# Substitutions in a minibinder against an autotransporter domain-containing protein

The target was an autotransporter domain-containing protein from an uncultured Gammaproteobacteria bacterium.

Target sequence: MQKGKFDLSPYARYDISHIKMKATDTLTNSESSTDEALAIGADFNYISDYKGGELTRFVNLEYKSDIRRDGTDYISKNAEQEVTMKLGMDYQVKDTSISVNYERVQATNNKAHSNGIEGSLRWKF

Starting binder sequence: DIRIRIEKTPNALFIAIEIRRGDEITRFALYLGVRVEDGVLTLRFRFQFEPIKPGERLSVPPFPPLN

Co-folded model of the target and the binder:
Amino acid sequence: MQKGKFDLSPYARYDISHIKMKATDTLTNSESSTDEALAIGADFNYISDYKGGELTRFVNLEYKSDIRRDGTDYISKNAEQEVTMKLGMDYQVKDTSISVNYERVQATNNKAHSNGIEGSLRWKF
Amino acid sequence: DIRIRIEKTPNALFIAIEIRRGDEITRFALYLGVRVEDGVLTLRFRFQFEPIKPGERLSVPPFPPLN
Repeated sequence: MQKGKFDLSPYARYDISHIKMKATDTLTNSESSTDEALAIGADFNYISDYKGGELTRFVNLEYKSDIRRDGTDYISKNAEQEVTMKLGMDYQVKDTSISVNYERVQATNNKAHSNGIEGSLRWKF
Repeated sequence: DIRIRIEKTPNALFIAIEIRRGDEITRFALYLGVRVEDGVLTLRFRFQFEPIKPGERLSVPPFPPLN
């Protein structure tokens, strides 16, 4: 493994989301929600060379606090504050890139959480 | 009590399973997507697991497009 570069990117973000579900979407009757939130966080990246390609290993930490919740019971009752951790890697060599990550979202009241695994492959043929 | 939803488009498969045990809801979801455009193949997947206690929801929306 070659020596890499560490990169730290702090950020703040304002989120507005509007979600509308109609009966034809087969989840529920028509429901809608409008939420506003502020988030602060940081992206940590370690970028290195690996076997002729670029390997990026990353961690994200984010704190998000609701400002406004407006909607129906099922959609709009978000946790008031959440902490997110995302970690993973991306590898790009020649015409190929692959990535995988794990994400944990944790309500600070400990009543809810979400775990996710994502991946992608991109190949230029 | 178990609810299952499967949705298919030409480029994606979405499966959601909701398990209700008393007042607790657990949701599992799988997304698989494929796109071939201008000589580029893109494959994407997402698996998500959400245990939810009564009266709580996370701000993470259920299964948004991963693009």

All structures were predicted, and the binding outcomes were computed from them rather than measured.

## E to Q at position 50

The variant with E to Q at position 50 was predicted to bind about as well as the starting design, which remained the baseline. In binder strand 4, both side chains rested against target S114. The amide added a hydrogen bond to that serine, and binder I52 gained contact with target A112, without evident benefit.

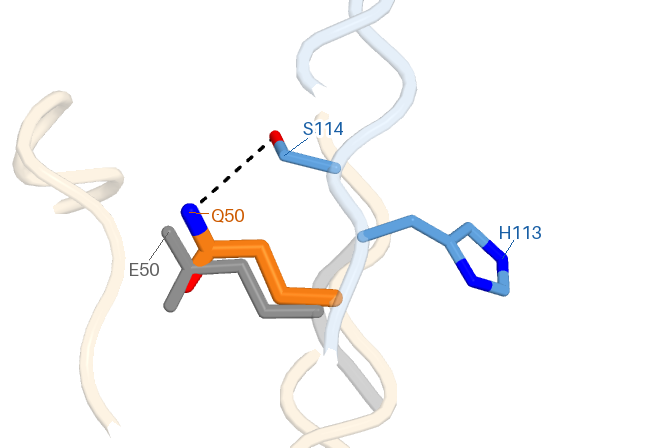
E to Q at position 50, with the old side chain gray, the new one orange and target H113 and S114 blue. Here and below, any dashes link polar atoms that lie close in one sampled model; some don't hold up in repeat predictions, and the text doesn't count them.

## E to K at position 18, F to I at 45, F to L at 47

These substitutions seemed to hurt predicted binding and were dropped. In strand 4, binder F45 had lain across target I117, E118 and G119. Isoleucine kept only the backbone hydrogen bond to G119, and binder L58 lost contact with target V105. Position 47 retained its backbone bond to target I117, while position 18, in strand 2, made no stable contact. Loss of the ring at 45 was a plausible cause but was not isolated.

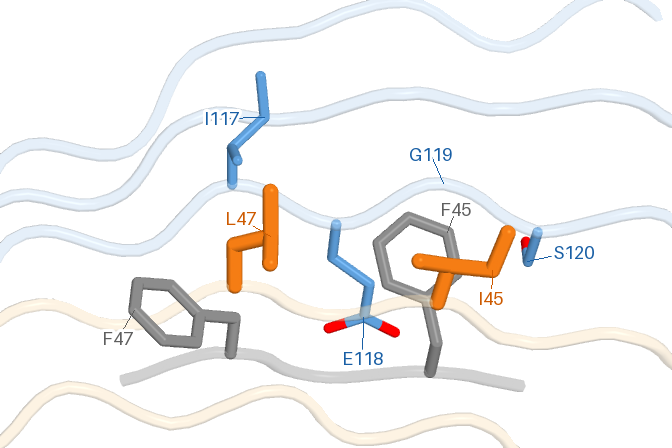
F to I at position 45 and F to L at 47, with target I117 through S120.

## T to D at position 42, L to I at 43, Q to E at 48

With these strand 4 substitutions, binding was expected to be essentially untouched, and the baseline stood. Binder I43 preserved leucine's packing and backbone bond with target L121, and position 42 remained peripheral. Binder E48 lost the hydrogen bond to target S114, while binder R44 gained contact with target S120.

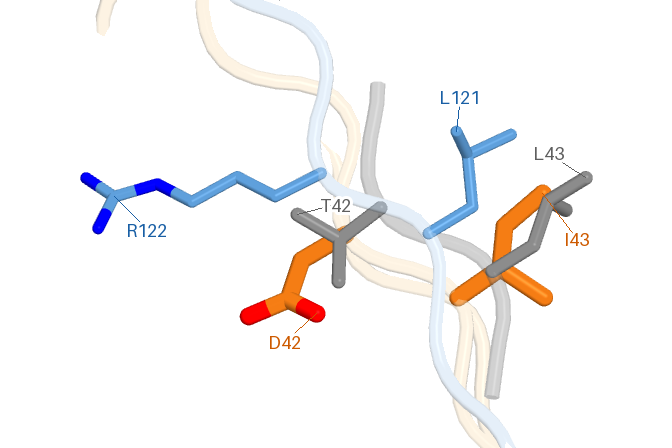
L to I at position 43 and T to D at 42, with target L121 and R122.

## F to P at position 14, D to R at 23, Y to F at 31

Following these substitutions, the target was predicted to be bound worse than by the baseline, and the variant was discarded. None of the original residues had a stable target contact, yet the variant could not be placed reliably on the target. Proline lacks the backbone NH used in sheet pairing and may have disrupted binder strand 2, although the changes at loop position 23 and strand 3 position 31 could also have contributed.

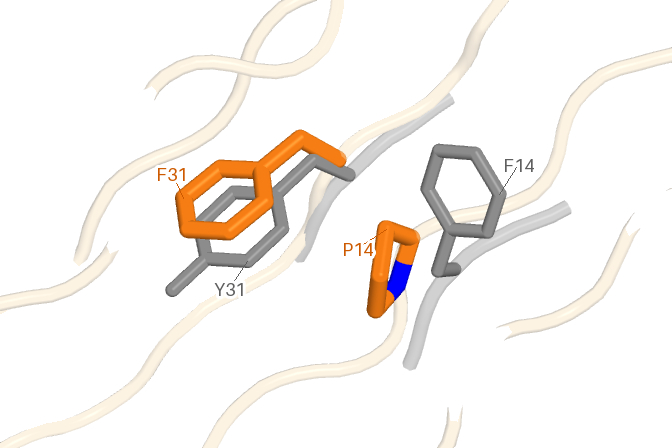
F to P at position 14 and Y to F at 31, with no target residue near enough to draw.

## R to L at position 5

The variant with R to L at position 5 bound about like the baseline in the prediction and was not retained. Neither side chain engaged the target consistently from strand 1, so the charge appeared dispensable.

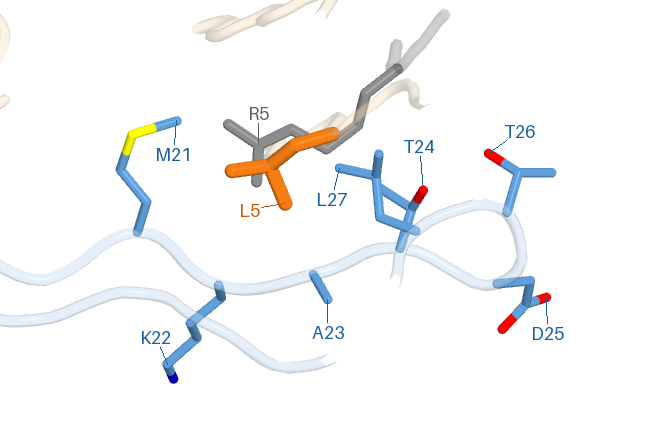
R to L at position 5, with target M21 through L27.

## R to F at position 3

R to F at position 3 seemed to do little to modelled binding, leaving the baseline in place. This strand 1 position formed no lasting target contact with either residue. Elsewhere, binder Q48 lost its hydrogen bond to target S114 at no apparent cost.

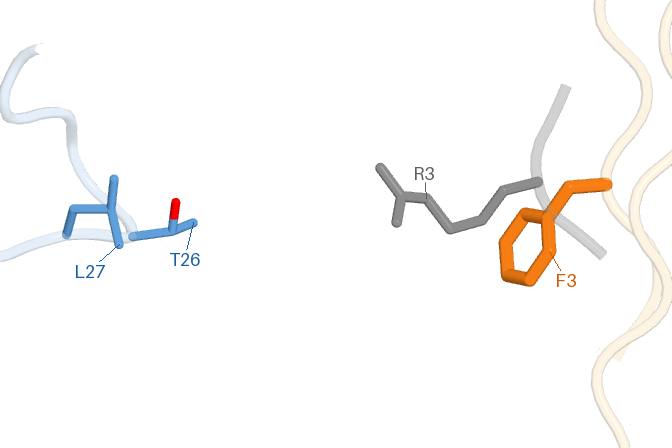
R to F at position 3, with target T26 and L27.

## R to W at position 5, E to T at 18, Q to H at 48

With these substitutions, binding was expected to be compromised, and none was kept. Binder positions 5 and 18 still lacked stable contacts. Binder H48 only grazed target S114 through G116, losing the hydrogen bond to S114, while binder F49 gained packing against target N115. That bond had been lost harmlessly before, so the contacts gave no clear explanation.

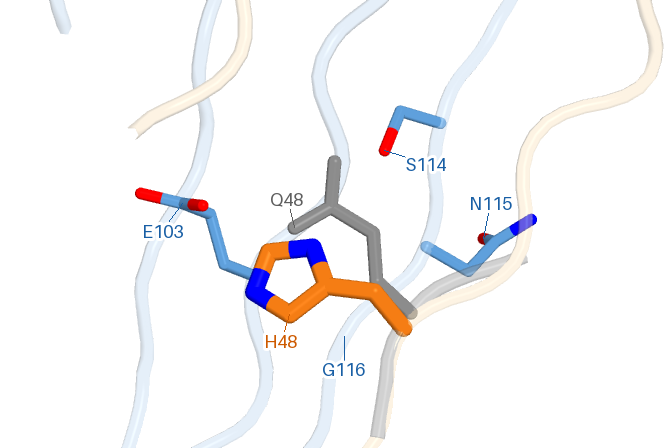
Q to H at position 48, with target E103, S114, N115 and G116.

## E to D at position 18

Following E to D at position 18, the target was predicted to be bound about as well as by the baseline, which was retained. The shorter side chain kept its negative charge and likewise made no stable contact. Binder K53 stopped packing against target K111 without evident penalty.

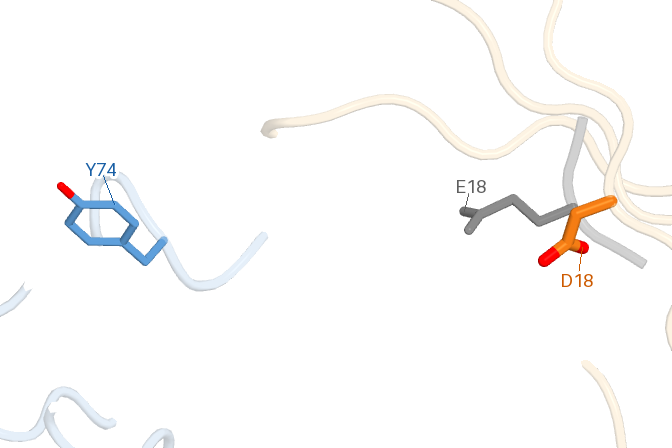
E to D at position 18, with target Y74.

## R to L at position 3

The variant with R to L at position 3 was predicted to bind better and became the baseline. Neither residue touched the target consistently, so direct contacts did not explain the gain. Because phenylalanine had been neutral here, an indirect effect of leucine's shape seemed more likely than one of charge removal alone.

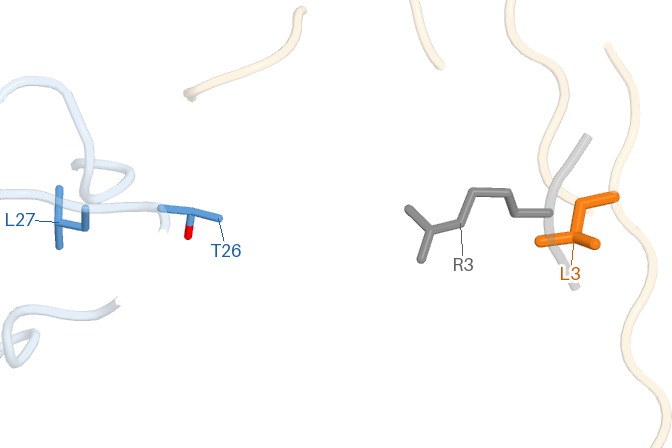
R to L at position 3, with target T26 and L27.

## F to Y at position 49

F to Y at position 49 appeared to hurt computed binding and was rejected. Both residues made the same backbone hydrogen bond from strand 4 to target N115. The added hydroxyl may have been poorly accommodated, but no change in contacts showed this.

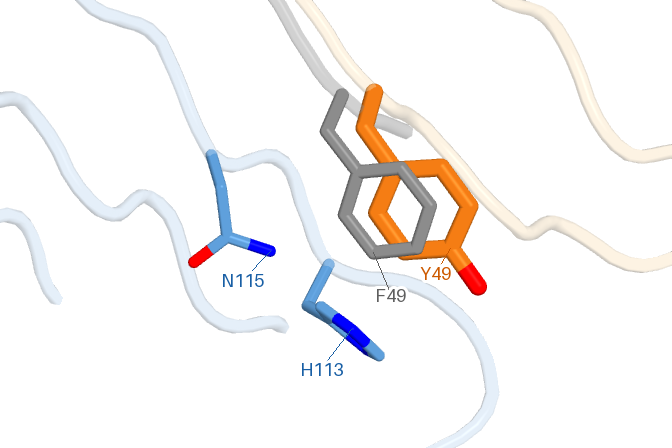
F to Y at position 49, with target H113 and N115.

## E to Q at position 56

With E to Q at position 56, binding was expected to weaken, so the baseline kept glutamate. In the binder loop after strand 4, E56 had hydrogen-bonded to target N109 and leaned against target K111. Glutamine touched target K111 and A112 but lost the hydrogen bond, and binder L58 lost contact with target V105. A shift in the seating of the loop may have been responsible.

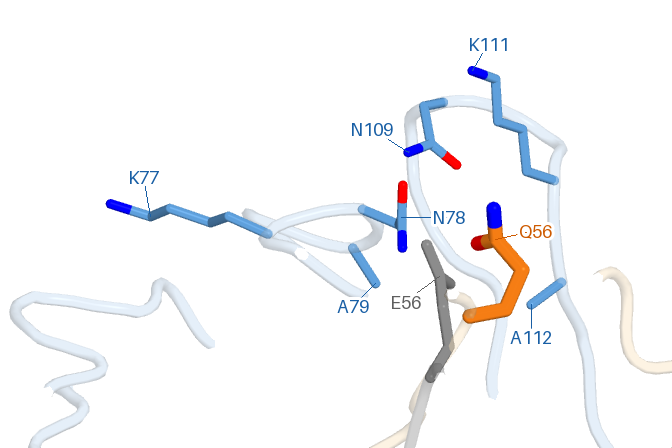
E to Q at position 56, with target residues including N109, K111 and A112.

## F to Y at position 45, L to R at 58, V to N at 60

This variant was predicted to bind far worse and was discarded. Binder L58 had nestled among target V105, A107, A112, H113 and S114, and binder V60 had also covered V105. Their replacements, R58 and N60, merely brushed target E82 and R69, respectively. Backbone hydrogen bonds from binder R57 to target A79 and from binder S59 to target E82 disappeared.

Polar side chains probably unseated the loop from this partly hydrophobic patch. However, strand 4 also suffered, as binder Y45 and L43 no longer packed against target I117 and L121, respectively.

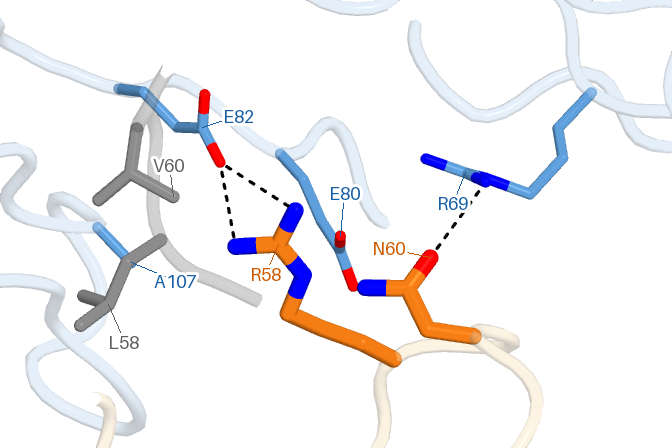
L to R at position 58 and V to N at 60, with the old binder overlaid on the new pose beside target R69, E80, E82 and A107.

## Y to F at position 31, F to L at 47, K to R at 53

These substitutions seemed to hurt predicted binding severely and were dropped. At binder loop position 53, arginine still lay against target K111 but exchanged the backbone pairing with it for a hydrogen bond to the backbone of target N110. Position 31 remained without stable contacts, and position 47 kept its backbone bond. The lost pairing was a possible cause, though no substitution was isolated.

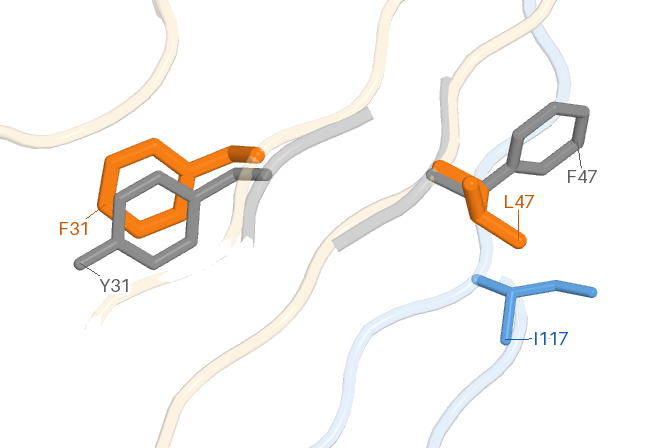
F to L at position 47 and Y to F at 31, with target I117.

## F to L at position 47, P to R at 51, E to Q at 56

With these substitutions, binding was expected to improve, and all three entered the baseline. Binder L47 kept the backbone bond to target I117, and binder R51, in strand 4, kept proline's backbone bond and packing with target H113. Binder Q56 this time retained the hydrogen bond to target N109. A new salt bridge between binder R57 and target D35 may have contributed. Since the substitutions at 47 and 56 had appeared in poorer variants, the gain seemed to depend on context.

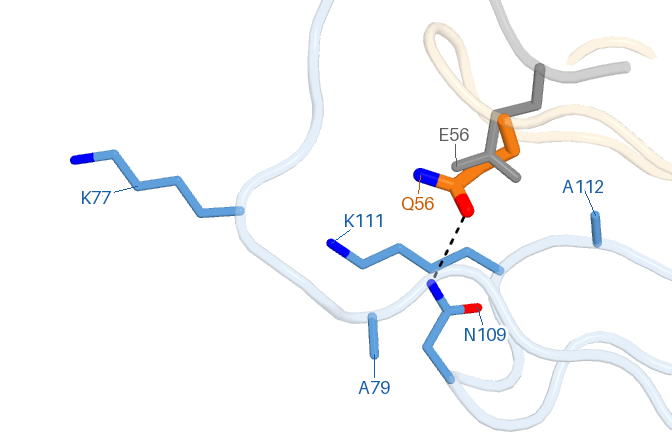
E to Q at position 56, with target K77, A79, N109, K111 and A112.

## F to L at position 45, F to Y at 49, P to L at 61

Following these substitutions, the target was predicted to be bound far worse than by the baseline, which stood. Binder L45 lost the packing across target I117 through G119, and binder L61 lost proline's glancing loop contact with target E103. Binder Y49 kept its backbone bond but had already been unfavorable alone. Salt bridges gained between binder R46 and target E103 and E118 evidently did not compensate.

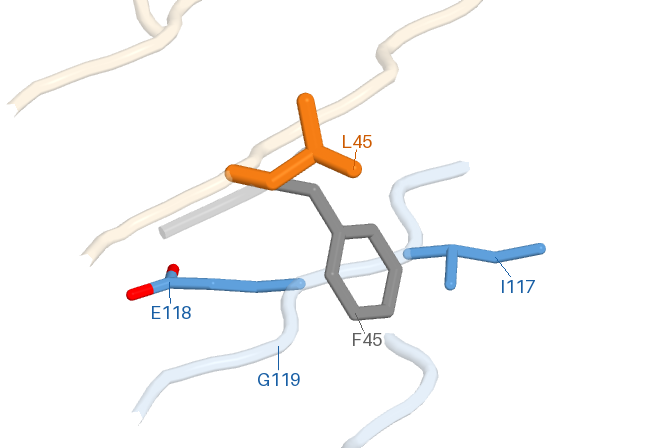
F to L at position 45, with target I117, E118 and G119.

## F to H at position 49

The variant with F to H at position 49 had about the same predicted binding and was not adopted. Histidine kept the backbone pairing with target N115 and added a hydrogen bond to it, while binder Q48 lost its bond to target S114. Polarity alone therefore seemed unlikely to explain the tyrosine result.

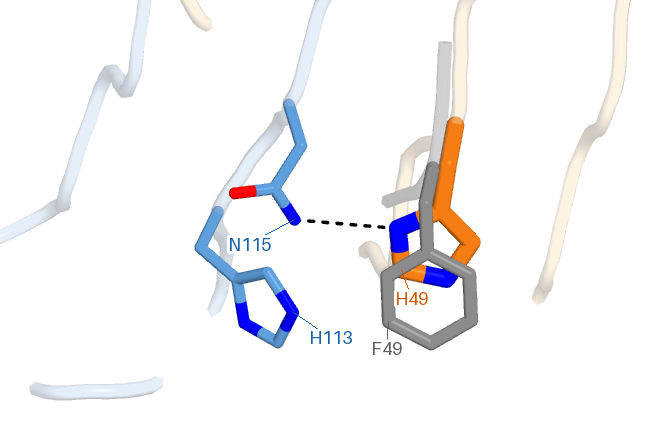
F to H at position 49, with target H113 and N115.

## L to I at position 43, L to F at 47, Q to E at 56

These substitutions seemed to make little difference to modelled binding and were not kept. Binder positions 43 and 47 preserved their contacts, while binder E56 touched target K111 without bonding to N109. Restoring the starting residues at 47 and 56 cost little, suggesting that neither L47 nor Q56 was essential here.

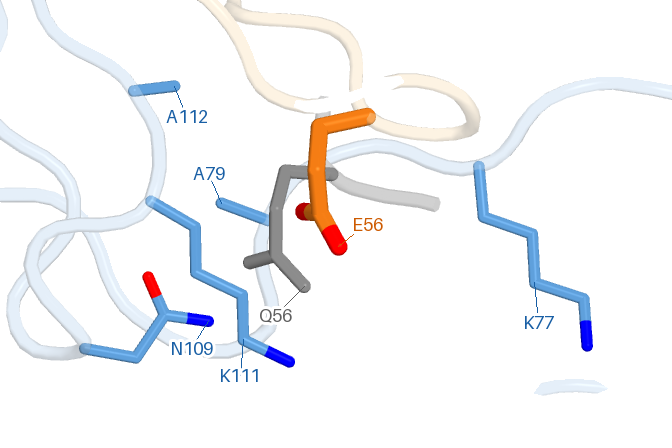
Q to E at position 56, with target residues including N109 and K111.

## R to L at position 46

With R to L at position 46, binding was expected to be severely compromised, so arginine stayed. Both side chains packed against target E118 from strand 4, and contacts alone did not explain the drop. Binder R46 had formed salt bridges with target E103 and E118 in some other models, suggesting that this acidic patch favored a positive charge over a hydrocarbon.

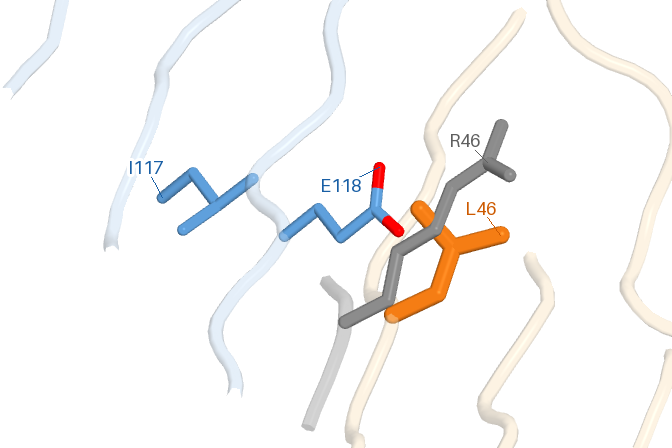
R to L at position 46, with target I117 and E118.

## L to M at position 43, F to L at 49, R to E at 51

Following these substitutions, the target was predicted to be bound about as well as by the baseline, which was retained. Binder M43, L49 and E51 preserved the contacts with target L121, N115 and H113, respectively, although binder L58 lost contact with target V105. Tolerance of charge reversal suggested that position 51 did not require a positive residue.

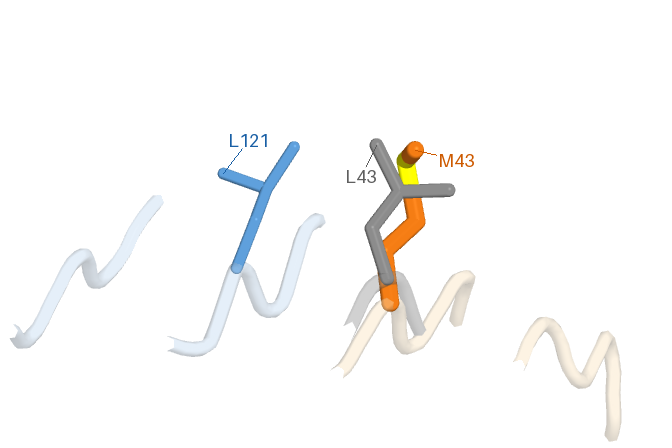
L to M at position 43, with target L121.

## Final design and predicted preferences

The best design carried R to L at position 3, F to L at 47, P to R at 51 and E to Q at 56. It was predicted to bind far better than the start, with a confidently modelled interface.

Final binder sequence: DILIRIEKTPNALFIAIEIRRGDEITRFALYLGVRVEDGVLTLRFRLQFERIKPGQRLSVPPFPPLN

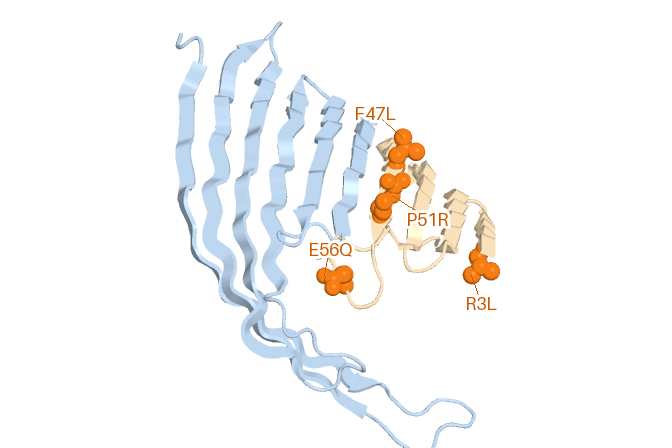
The final complex, with the target pale blue, the binder pale orange and side chains differing from the start as orange spheres.

The predictions favored a binder strand paired along the target's last strand, with backbone hydrogen bonds from alternate binder positions 39 through 53 to target F125 back through K111. Among binder side chains, the clearest preference was for arginine at 46, near target E118. Combined substitutions also pointed to phenylalanine at 45, where target G119 presumably left room for a ring, hydrophobic L58 and V60 against target V105, and possibly lysine at 53. Leucine at 3 helped without any stable target contact.

Binder position 43 accepted leucine, isoleucine or methionine, position 51 accepted either charge, and the effects at 47 and 56 seemed to depend on context. The predictions argued against leucine at 46 and tyrosine at 49 and, less directly, against replacing F45, placing polar residues at 58 and 60, or introducing proline into strand 2.